The target is an acyl carrier protein from an unclassified Pseudoclavibacter.

Target sequence: MTQATRSAIQASLIELVQDEFLDGDEELTHETPLLEWGVLKSIELTRLVNFIETEYRVRVPAEAVIAENMRDINAISSLVENLLAVPASK

Starting antibody Fv, with VH and VL each numbered sequentially: VH: QVQLQQSGAELARPGASVKLSCKASGYTFDRGWMNWVKQRTGQGLEWIGEINARDDLWYYNEKFKGKATLTADKSSSTAYMQLSSLTSEDSAVYFCTRPRALRGSVGHGLVYWGQGTLVTVSA VL: QAVVTQESALTTSPGETVTLTCRSSTGAVGDDYDANWVQEKPDHLFTGLIGGTSKRVPGVPARFSGSLIGDKAALTITGAQTEDEAIYFCALRHSNTLVFGGGTKLTVL

Predicted complex (target, then binder):
């Protein structure tokens, strides 16, 4: 059984962004506009993708690294949920 | 320094269940994946599955679905594996193993290994 | 389920370079795989050597390296030593599935 809850995904992503990109800033929410505010630039996006792949045992396709998917924790969480729902390819 | 201390040897009858434990020390239990591995005498290794207690995820080798159940208790830094409906095919040494916990992330590899728990199933 | 295949046995000599390989029945071992290498010495003494295909575990001697060669994962021991005599397992991760190979017995004479 491989079911992560939306709540657990959001909590882990919030912790990653707070601790790695915002130096522990506790005002981050799942609606904080990460791209608009410049929190996620190329280095941070690479680290975020690596975290998602190792934490959830999924692959993030290059075409999924787009603004629609990366704008805030809500969008990133939806991407992770979608990737978890797809069986691993051969 | 991470150490994985596994529970002691088990002697069980066919049809019974056993629950093995793997206690982590050295502070990093709640991040990353704890893996379980089976080694029958004179045989290679089989991956049983893995659990990530922080994100409530688990994956099983299909061969072990229904046989093994992985759980974890974050408060005691202990991972568990229950083996059910035991048969002689379940007699083996079972290991827990995990990657390094890196600063805010999950490392690669099967780095830390427990000492193994012998399970013997006999009538 | 995929079958992961390793050489069953290899013999080398001290100072020689030896390469162990690891292939998957489902296709080429590419960058969508995470290859892990583990050493087993007598009495079930397991040591992780390589993870992430090429990332050496801290404390592992520099003579051990991991890579992809052709369609396979590879463990190379550059300048083998007598203490390197052991059984070497690869484990290939593809997404959420990890599969062990059968192990390679390395003899150093």
């Amino acid at each position: 059984m491989t079911q992560a809850t939306r709540s657990a995904i959001q909590a882990s992503l919030i912790e990653l962004v707070q601790d790695e990109f915002l130096d522990g800033d506790e005002e981050l929410t799942h609606e904080t506009p990460l791209l608009e505010w410049g929190v996620l630039k190329s280095i941070e996006l690479t680290r975020l993708v690596n975290f998602i792949e190792t934490e959830y045992r999924v692959r993030v396709p290059a075409e999924a690294v787009i603004a629609e998917n990366m704008r805030d924790i809500n969008a990133i969480s939806s991407l992770v949920e979608n990737l978890l729902a797809v069986p691993a390819s051969k | 320094q991470v150490q994985l201390q596994q529970s002691g040897a088990e002697l069980a009858r066919p049809g019974a269940s056993v629950k093995l434990s793997c206690k982590a020390s050295g502070y990093t239990f709640d991040r990353g994946w704890m893996n379980w591995v089976k080694q029958r005498t004179g045989q290679g290794l089989e991956w049983i599955g893995e659990i990530n207690a922080r994100d409530d995820l688990w994956y099983y080798n299909e061969k072990f679905k229904g046989k093994a159940t992985l759980t974890a208790d974050k408060s005691s830094s202990t991972a568990y594996m229950q083996l059910s409906s035991l048969t002689s095919e379940d007699s083996a040494v079972y290991f827990c193993t995990r990657p390094r916990a890196l600063r805010g992330s999950v490392g690669h590899g099967l780095v830390y290994w427990g000492q193994g728990t012998l399970v013997t199933v006999s009538a | 389920q995929a079958v992961v295949t390793q050489e069953s046995a290899l013999t080398t000599s001290p100072g020689e370079t030896v390469t162990l390989t690891c292939r998957s029945s489902t296709g080429a071992v590419g960058d969508d795989y995470d290859a892990n290498w583990v050493q087993e010495k007598p009495d079930h003494l397991f040591t992780g050597l390589i993870g992430g295909t090429s990332k050496r575990v801290p404390g592992v001697p520099a003579r051990f390296s991991g890579s992809l060669i052709g369609d396979k994962a590879a463990l190379t021991i550059t300048g083998a030593q007598t203490e390197d005599e052991a059984i070497y397992f690869c484990a290939l991760r593809h997404s959420n599935t990890l599969v062990f190979g059968g192990g390679t017995k390395l003899t150093v004479l």

All structures and binding outcomes described here come from computation, and none has been measured.

The first trial makes the substitution VH D55->Y in CDR-H2, and the modelled interface improves greatly. The starting design could not be placed reliably on the target. Now VH Y55 lies against the target's helical residues A8, I9, S12, E55 and Y56, hydrogen bonds to the last three, and forms a backbone hydrogen bond with target T5. A large ring with a polar tip seems to suit this partly hydrophobic, partly polar patch. This design becomes the parent sequence.

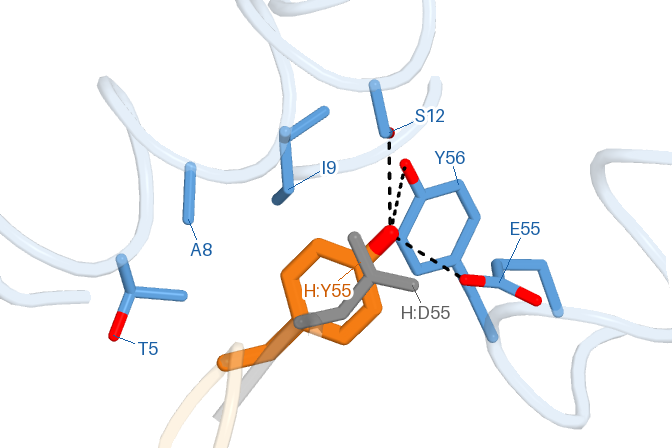
VH D55->Y, with the old side chain gray, the new one orange, and target T5, A8, I9, S12, E55 and Y56 blue. These views use one predicted model apiece and draw its polar contacts as dashes; some don't hold up in repeat predictions, and the text doesn't count them.

With VH Y59->H, also in CDR-H2, the design is predicted to bind more weakly. Both rings rest against target R57, but only tyrosine hydrogen bonds to the backbone of target Y56, probably because it reaches farther. A new contact between VH H108 and target T54 does not compensate, and VH Y59 stays.

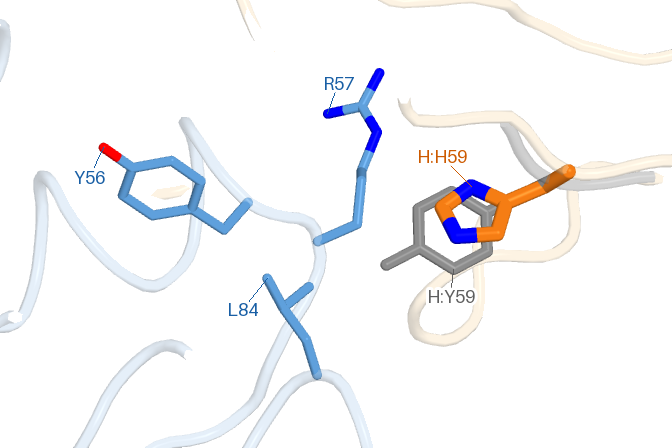
VH Y59->H beside target Y56, R57 and L84.

The CDR-H2 substitution VH R54->K leaves predicted binding about the same. Arginine lies against target S12 and forms a salt bridge with target E15, while lysine gives up that bridge and hydrogen bonds to S12. One polar interaction may roughly replace the other. The parent sequence is unchanged.

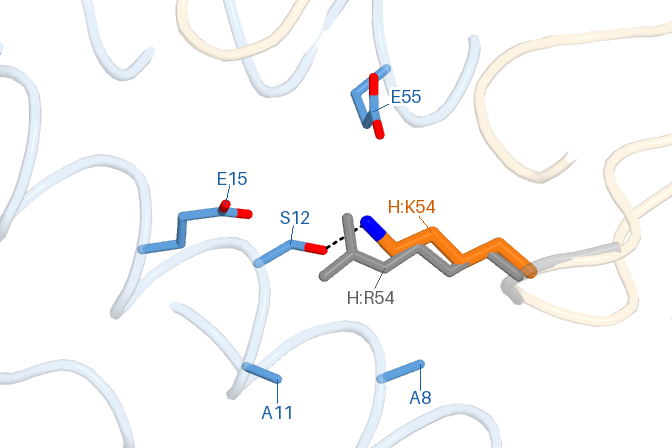
VH R54->K with target A8, A11, S12, E15 and E55.

When the trial is VH N52->L, in the same loop, the modelled interface deteriorates sharply. Asparagine only grazes target E55, yet with leucine the complex can no longer be modelled with confidence. So slight a contact does not explain the loss, though a small polar residue may be needed to shape the loop. Asparagine is kept.

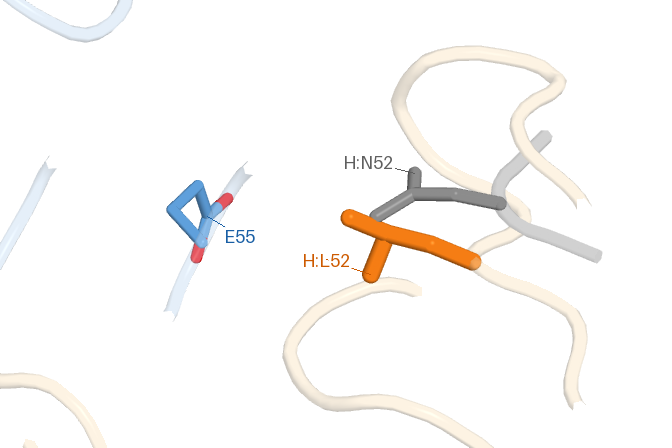
VH N52->L near target E55.

The next trial combines VL D32->G in CDR-L1 with VL H94->Y in CDR-L3, and the design is predicted to bind more tightly. Both old residues make only glancing contact with target R59. The glycine now forms a backbone hydrogen bond with R59, and the tyrosine lies against K90 at the target's C-terminus. Glycine may let its loop settle closer, and an aromatic face suits the aliphatic stem of lysine, but the credit cannot be divided between them. Both enter the parent sequence.

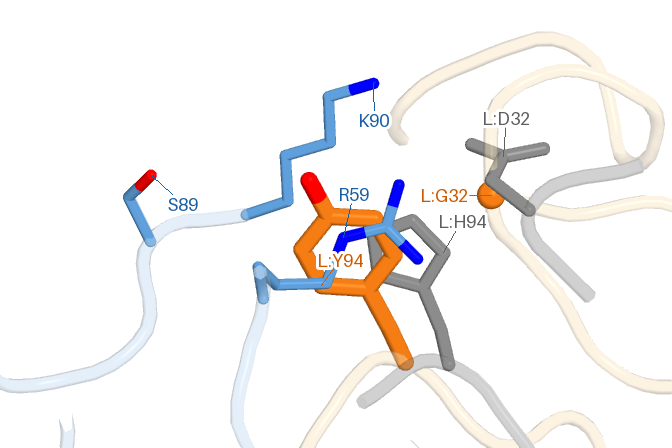
VL D32->G and VL H94->Y with target R59, S89 and K90.

After VH Y55->K, predicted binding is far weaker. The tyrosine's contacts around target I9, S12, E55 and Y56 give way to a complex with no dependable placement. Lysine could in principle pair with target E55, but a flexible charged chain apparently cannot stand in for the ring. The substitution is discarded.

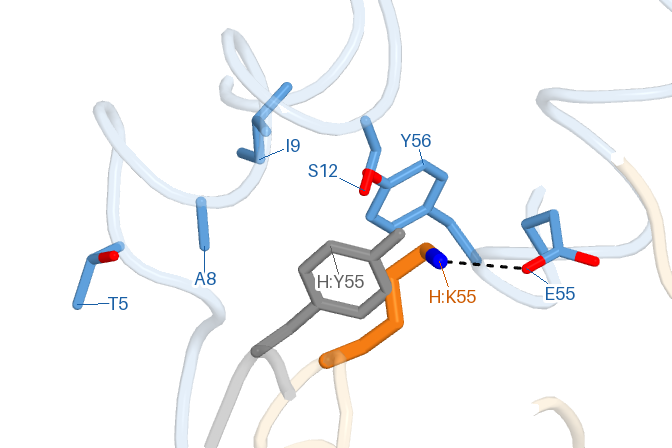
VH Y55->K among target T5, A8, I9, S12, E55 and Y56.

VH G104->Q, in CDR-H3, makes little difference to the modelled interface. Glycine skims target L16, E20 and F51, whereas glutamine rests against E20, and VL Y33 gains a contact with target K90. The added contacts bring no clear benefit, so the parent sequence keeps glycine.

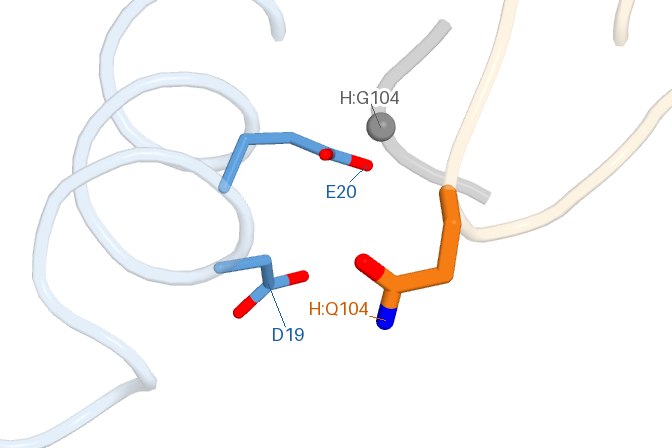
VH G104->Q near target D19 and E20, with the old binder laid onto the new pose.

Substituting VH Y55->H makes the modelled interface deteriorate badly. Histidine hydrogen bonds to target S12, E55 and Y56 and touches A4 and A8, but it loses the contact with I9 and the backbone bond to T5. Elsewhere, VH W33 and VH R54 gain hydrogen bonds, while VH V106 leaves target T54. Hydrogen bonds alone seem insufficient here, and the smaller, more polar ring probably fills the patch less well. Tyrosine remains.

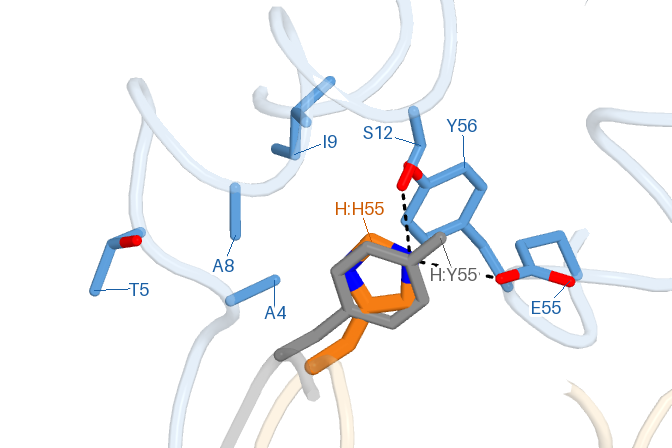
VH Y55->H with target A4, T5, A8, I9, S12, E55 and Y56.

The design carrying VL Y33->D in CDR-L1 is predicted to bind more weakly. Tyrosine has no persistent target contact at this stage, and aspartate makes a salt bridge with target K90. However, VL S95 loses its hydrogen bond to the backbone of target R57 and its contact with R59. The bridge and an added bond from VH Y55 to target Y56 apparently do not repay those losses. The aspartate is dropped.

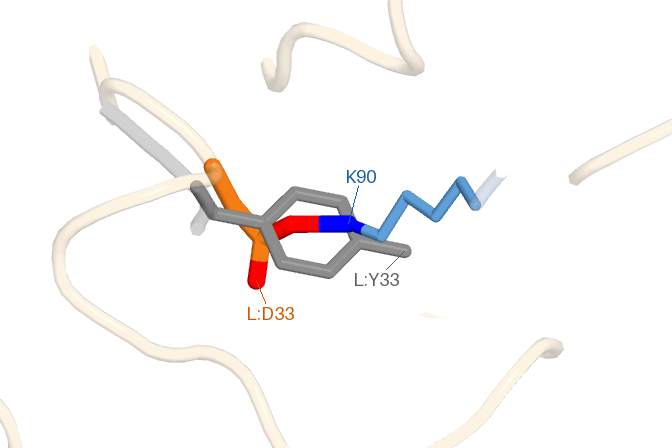
VL Y33->D beside target K90.

Predicted binding is essentially unchanged by VL G32->K. Glycine's backbone hydrogen bond with target R59 is replaced by a marginal contact, and VL Y94 separates from target K90. Since losing both costs so little, neither appears essential by itself. Glycine stays in the parent sequence.

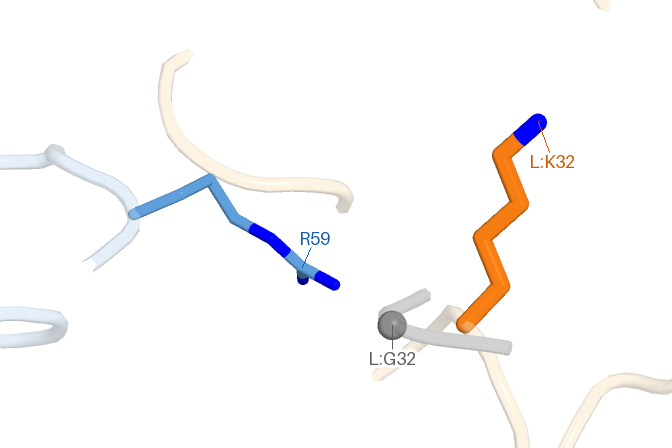
VL G32->K next to target R59.

VL Y94->H and VL N96->T are tried together in CDR-L3, and the modelled interface deteriorates severely. Histidine loses the tyrosine's contact with target K90. Threonine only brushes target R57, where asparagine brushed both R57 and A88. The damage extends further: VH W33 leaves target Y56, and VH Y59 and VL S95 lose their bonds to the backbones of target Y56 and R57, respectively. This suggests a shift across both chains, though neither substitution can be blamed alone. Neither is kept.

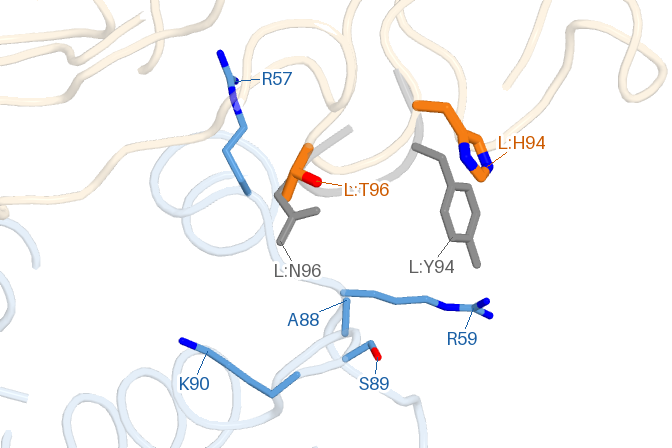
VL Y94->H and VL N96->T with target R57, R59, A88, S89 and K90.

With VL N96->R, the modelled interface improves. Where asparagine hardly reaches target R57 and A88, arginine lies against both and hydrogen bonds to the backbones of target R57, L83 and V86. Its length and several donors likely let it link the target's R57 loop to the C-terminal stretch through backbone carbonyls, with no acidic partner needed. Although VH Y59 loses its bond to target Y56, this design becomes the parent sequence.

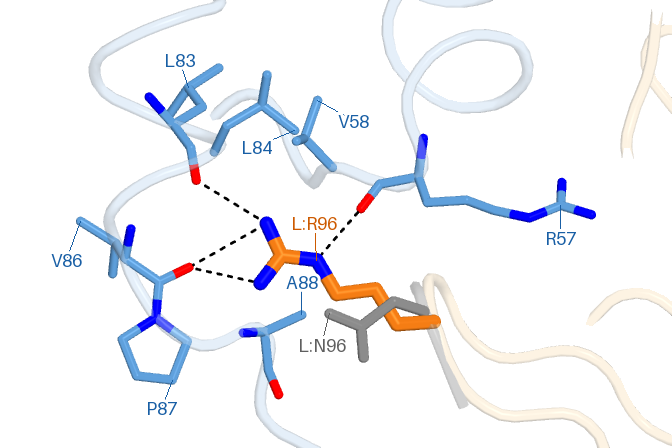
VL N96->R with target R57, V58, L83, L84, V86, P87 and A88.

The CDR-H1 substitution VH W33->F gives a design that is predicted to bind more weakly. Tryptophan hydrogen bonds to the backbone of target E55 and lies against target Y56 and R57. Phenylalanine, smaller and lacking the indole NH, keeps only the R57 contact, and VL Y94 also loses touch with target S89. New contacts from VH L57 and VH Y59 to target Y56 do not make up the difference, so tryptophan is retained.

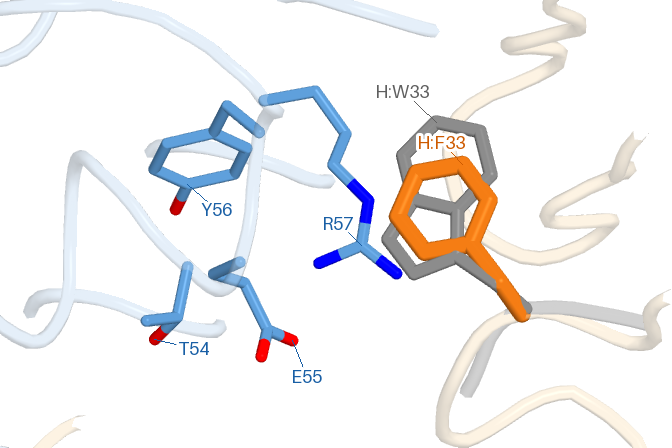
VH W33->F beside target T54, E55, Y56 and R57.

On substituting VH N52->H, the modelled interface deteriorates. Histidine grazes target E55 just as asparagine does. VH R54, VH Y55 and VH Y59 gain hydrogen bonds, while close contacts of VH R54 with target S12 and of VL S95 with target R59 are lost. These changes give no clear explanation, but the leucine and histidine results together suggest that extra bulk fits poorly here. The parent sequence stands.

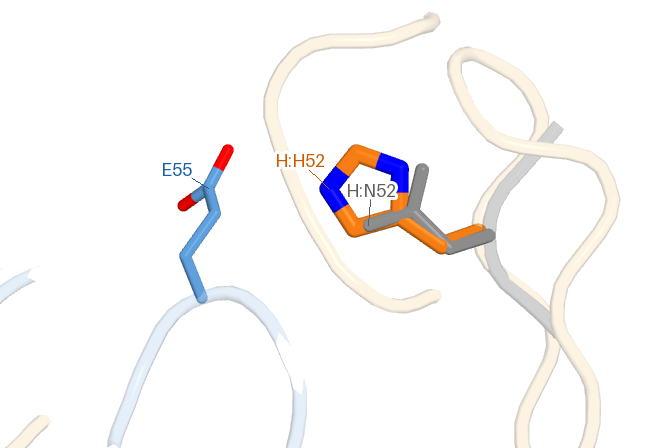
VH N52->H near target E55.

Predicted binding becomes much weaker with VH Y55->T. Threonine still touches target E55 and Y56, but it makes none of the tyrosine's hydrogen bonds and no longer reaches target T5, A8, I9 or S12. VH W33 shifts its backbone bond from target E55 to T54, VH N52 bonds to E55, and VL S95 leaves target R59. A hydroxyl on a short side chain seems unable to span the patch, and threonine is rejected.

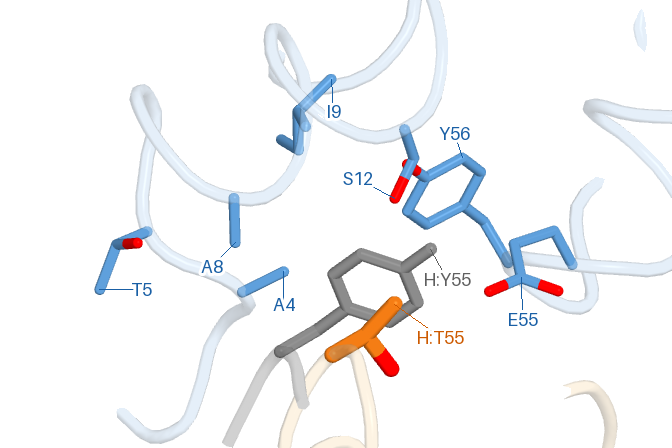
VH Y55->T with target A4, T5, A8, I9, S12, E55 and Y56.

The modelled interface neither gains nor loses appreciably from VH A101->V in CDR-H3. Neither residue makes a lasting contact with the target, so the extra hydrophobic surface presumably has nothing there to cover. Alanine is kept.

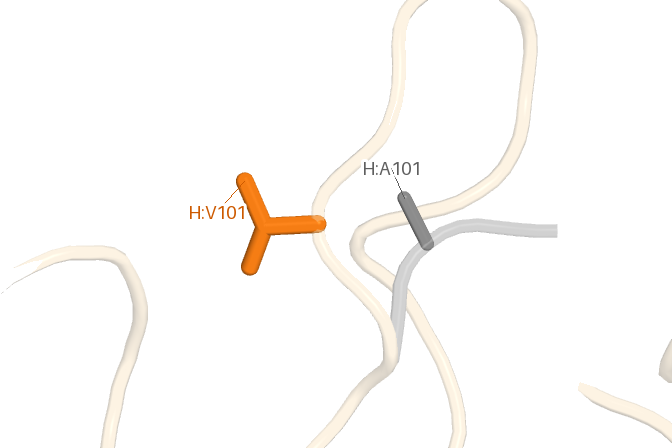
VH A101->V, with no target residue close enough to be drawn.

Pairing VH Y55->L with VL G32->L yields a design that is predicted to bind far more weakly. The tyrosine had its broad set of contacts and the glycine by now only a faint one with target R59, but with both leucines the model finds no reliable arrangement. The earlier single substitutions point to the loss of tyrosine as the likelier cause, although this trial cannot separate the two. Both are discarded.

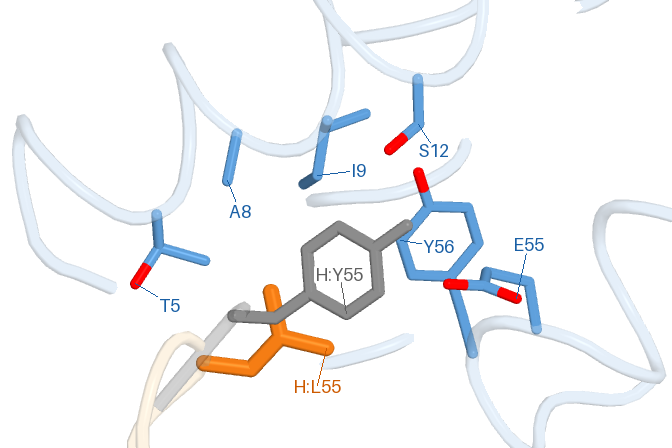
VH Y55->L among target T5, A8, I9, S12, E55 and Y56.

With VH W33->N, the modelled interface deteriorates steeply. Asparagine loses the backbone bond to target E55 and the contact with Y56, and it scarcely reaches R57. VH Y59 regains its bond to target Y56 and VL R96 touches target L84, without rescuing the design. Phenylalanine cost less, which suggests that aromatic surface matters here and that a hydrogen bond donor alone cannot replace it. Tryptophan stays.

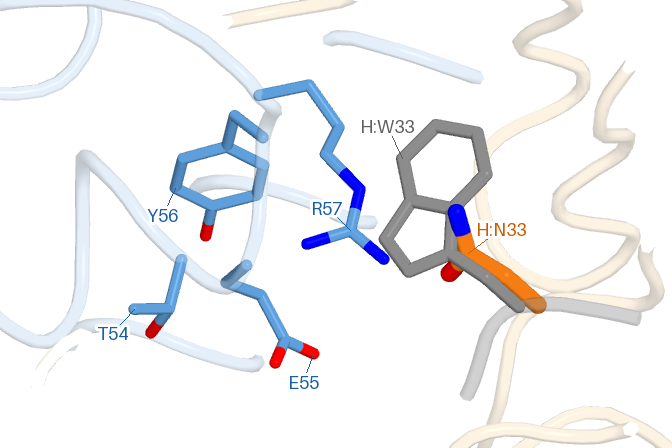
VH W33->N beside target T54, E55, Y56 and R57.

The best design overall carries VH D55->Y, VL D32->G, VL H94->Y and VL N96->R. It is predicted to bind far more tightly than the starting design, and its interface is modelled with confidence.

Final sequence: VH: QVQLQQSGAELARPGASVKLSCKASGYTFDRGWMNWVKQRTGQGLEWIGEINARYDLWYYNEKFKGKATLTADKSSSTAYMQLSSLTSEDSAVYFCTRPRALRGSVGHGLVYWGQGTLVTVSA VL: QAVVTQESALTTSPGETVTLTCRSSTGAVGDGYDANWVQEKPDHLFTGLIGGTSKRVPGVPARFSGSLIGDKAALTITGAQTEDEAIYFCALRYSRTLVFGGGTKLTVL

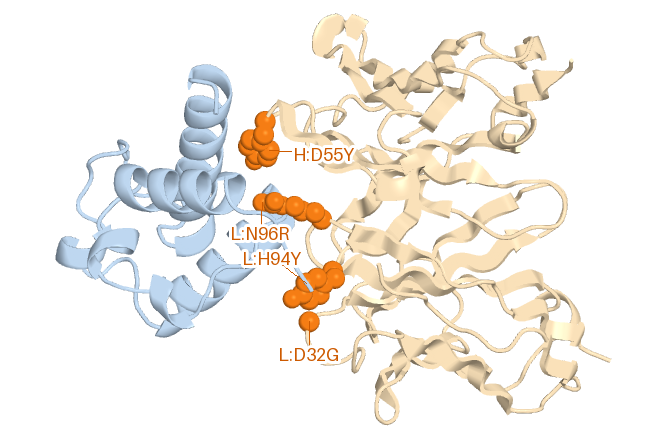
The whole final complex, with the target pale blue, the binder pale orange, and side chains that differ from the start as orange spheres.

Against this target, the predictions favor above all a tyrosine at VH 55, whose ring and hydroxyl span the helical patch of target A8, I9, S12, E55 and Y56. Every alternative tested there fares far worse. They also favor large aromatics around target Y56 and R57, with tryptophan at VH 33 and tyrosine at VH 59, and a small polar asparagine at VH 52. In the final model, VH E50 forms a salt bridge with target R57, and VH R31 and VH R54 pair with target E15, although lysine serves about as well at VH 54.

On the VL side, the predictions favor a long hydrogen bond donor, arginine, at VL 96 to reach the target backbone at R57, L83 and V86. VL S95 adds a bond to the R57 backbone, and VL D31 pairs with target K90. Tyrosine at VL 94 lies along target R59, S89 and K90, though its benefit was only seen in combination. VL 32, VH 101 and VH 104 tolerate the single substitutions tried without gaining from them. The changes to avoid, by these predictions, are shrinking the key aromatics, enlarging VH 52, and adding a salt bridge, as at VL 33, at the expense of existing contacts with the target's R57 loop.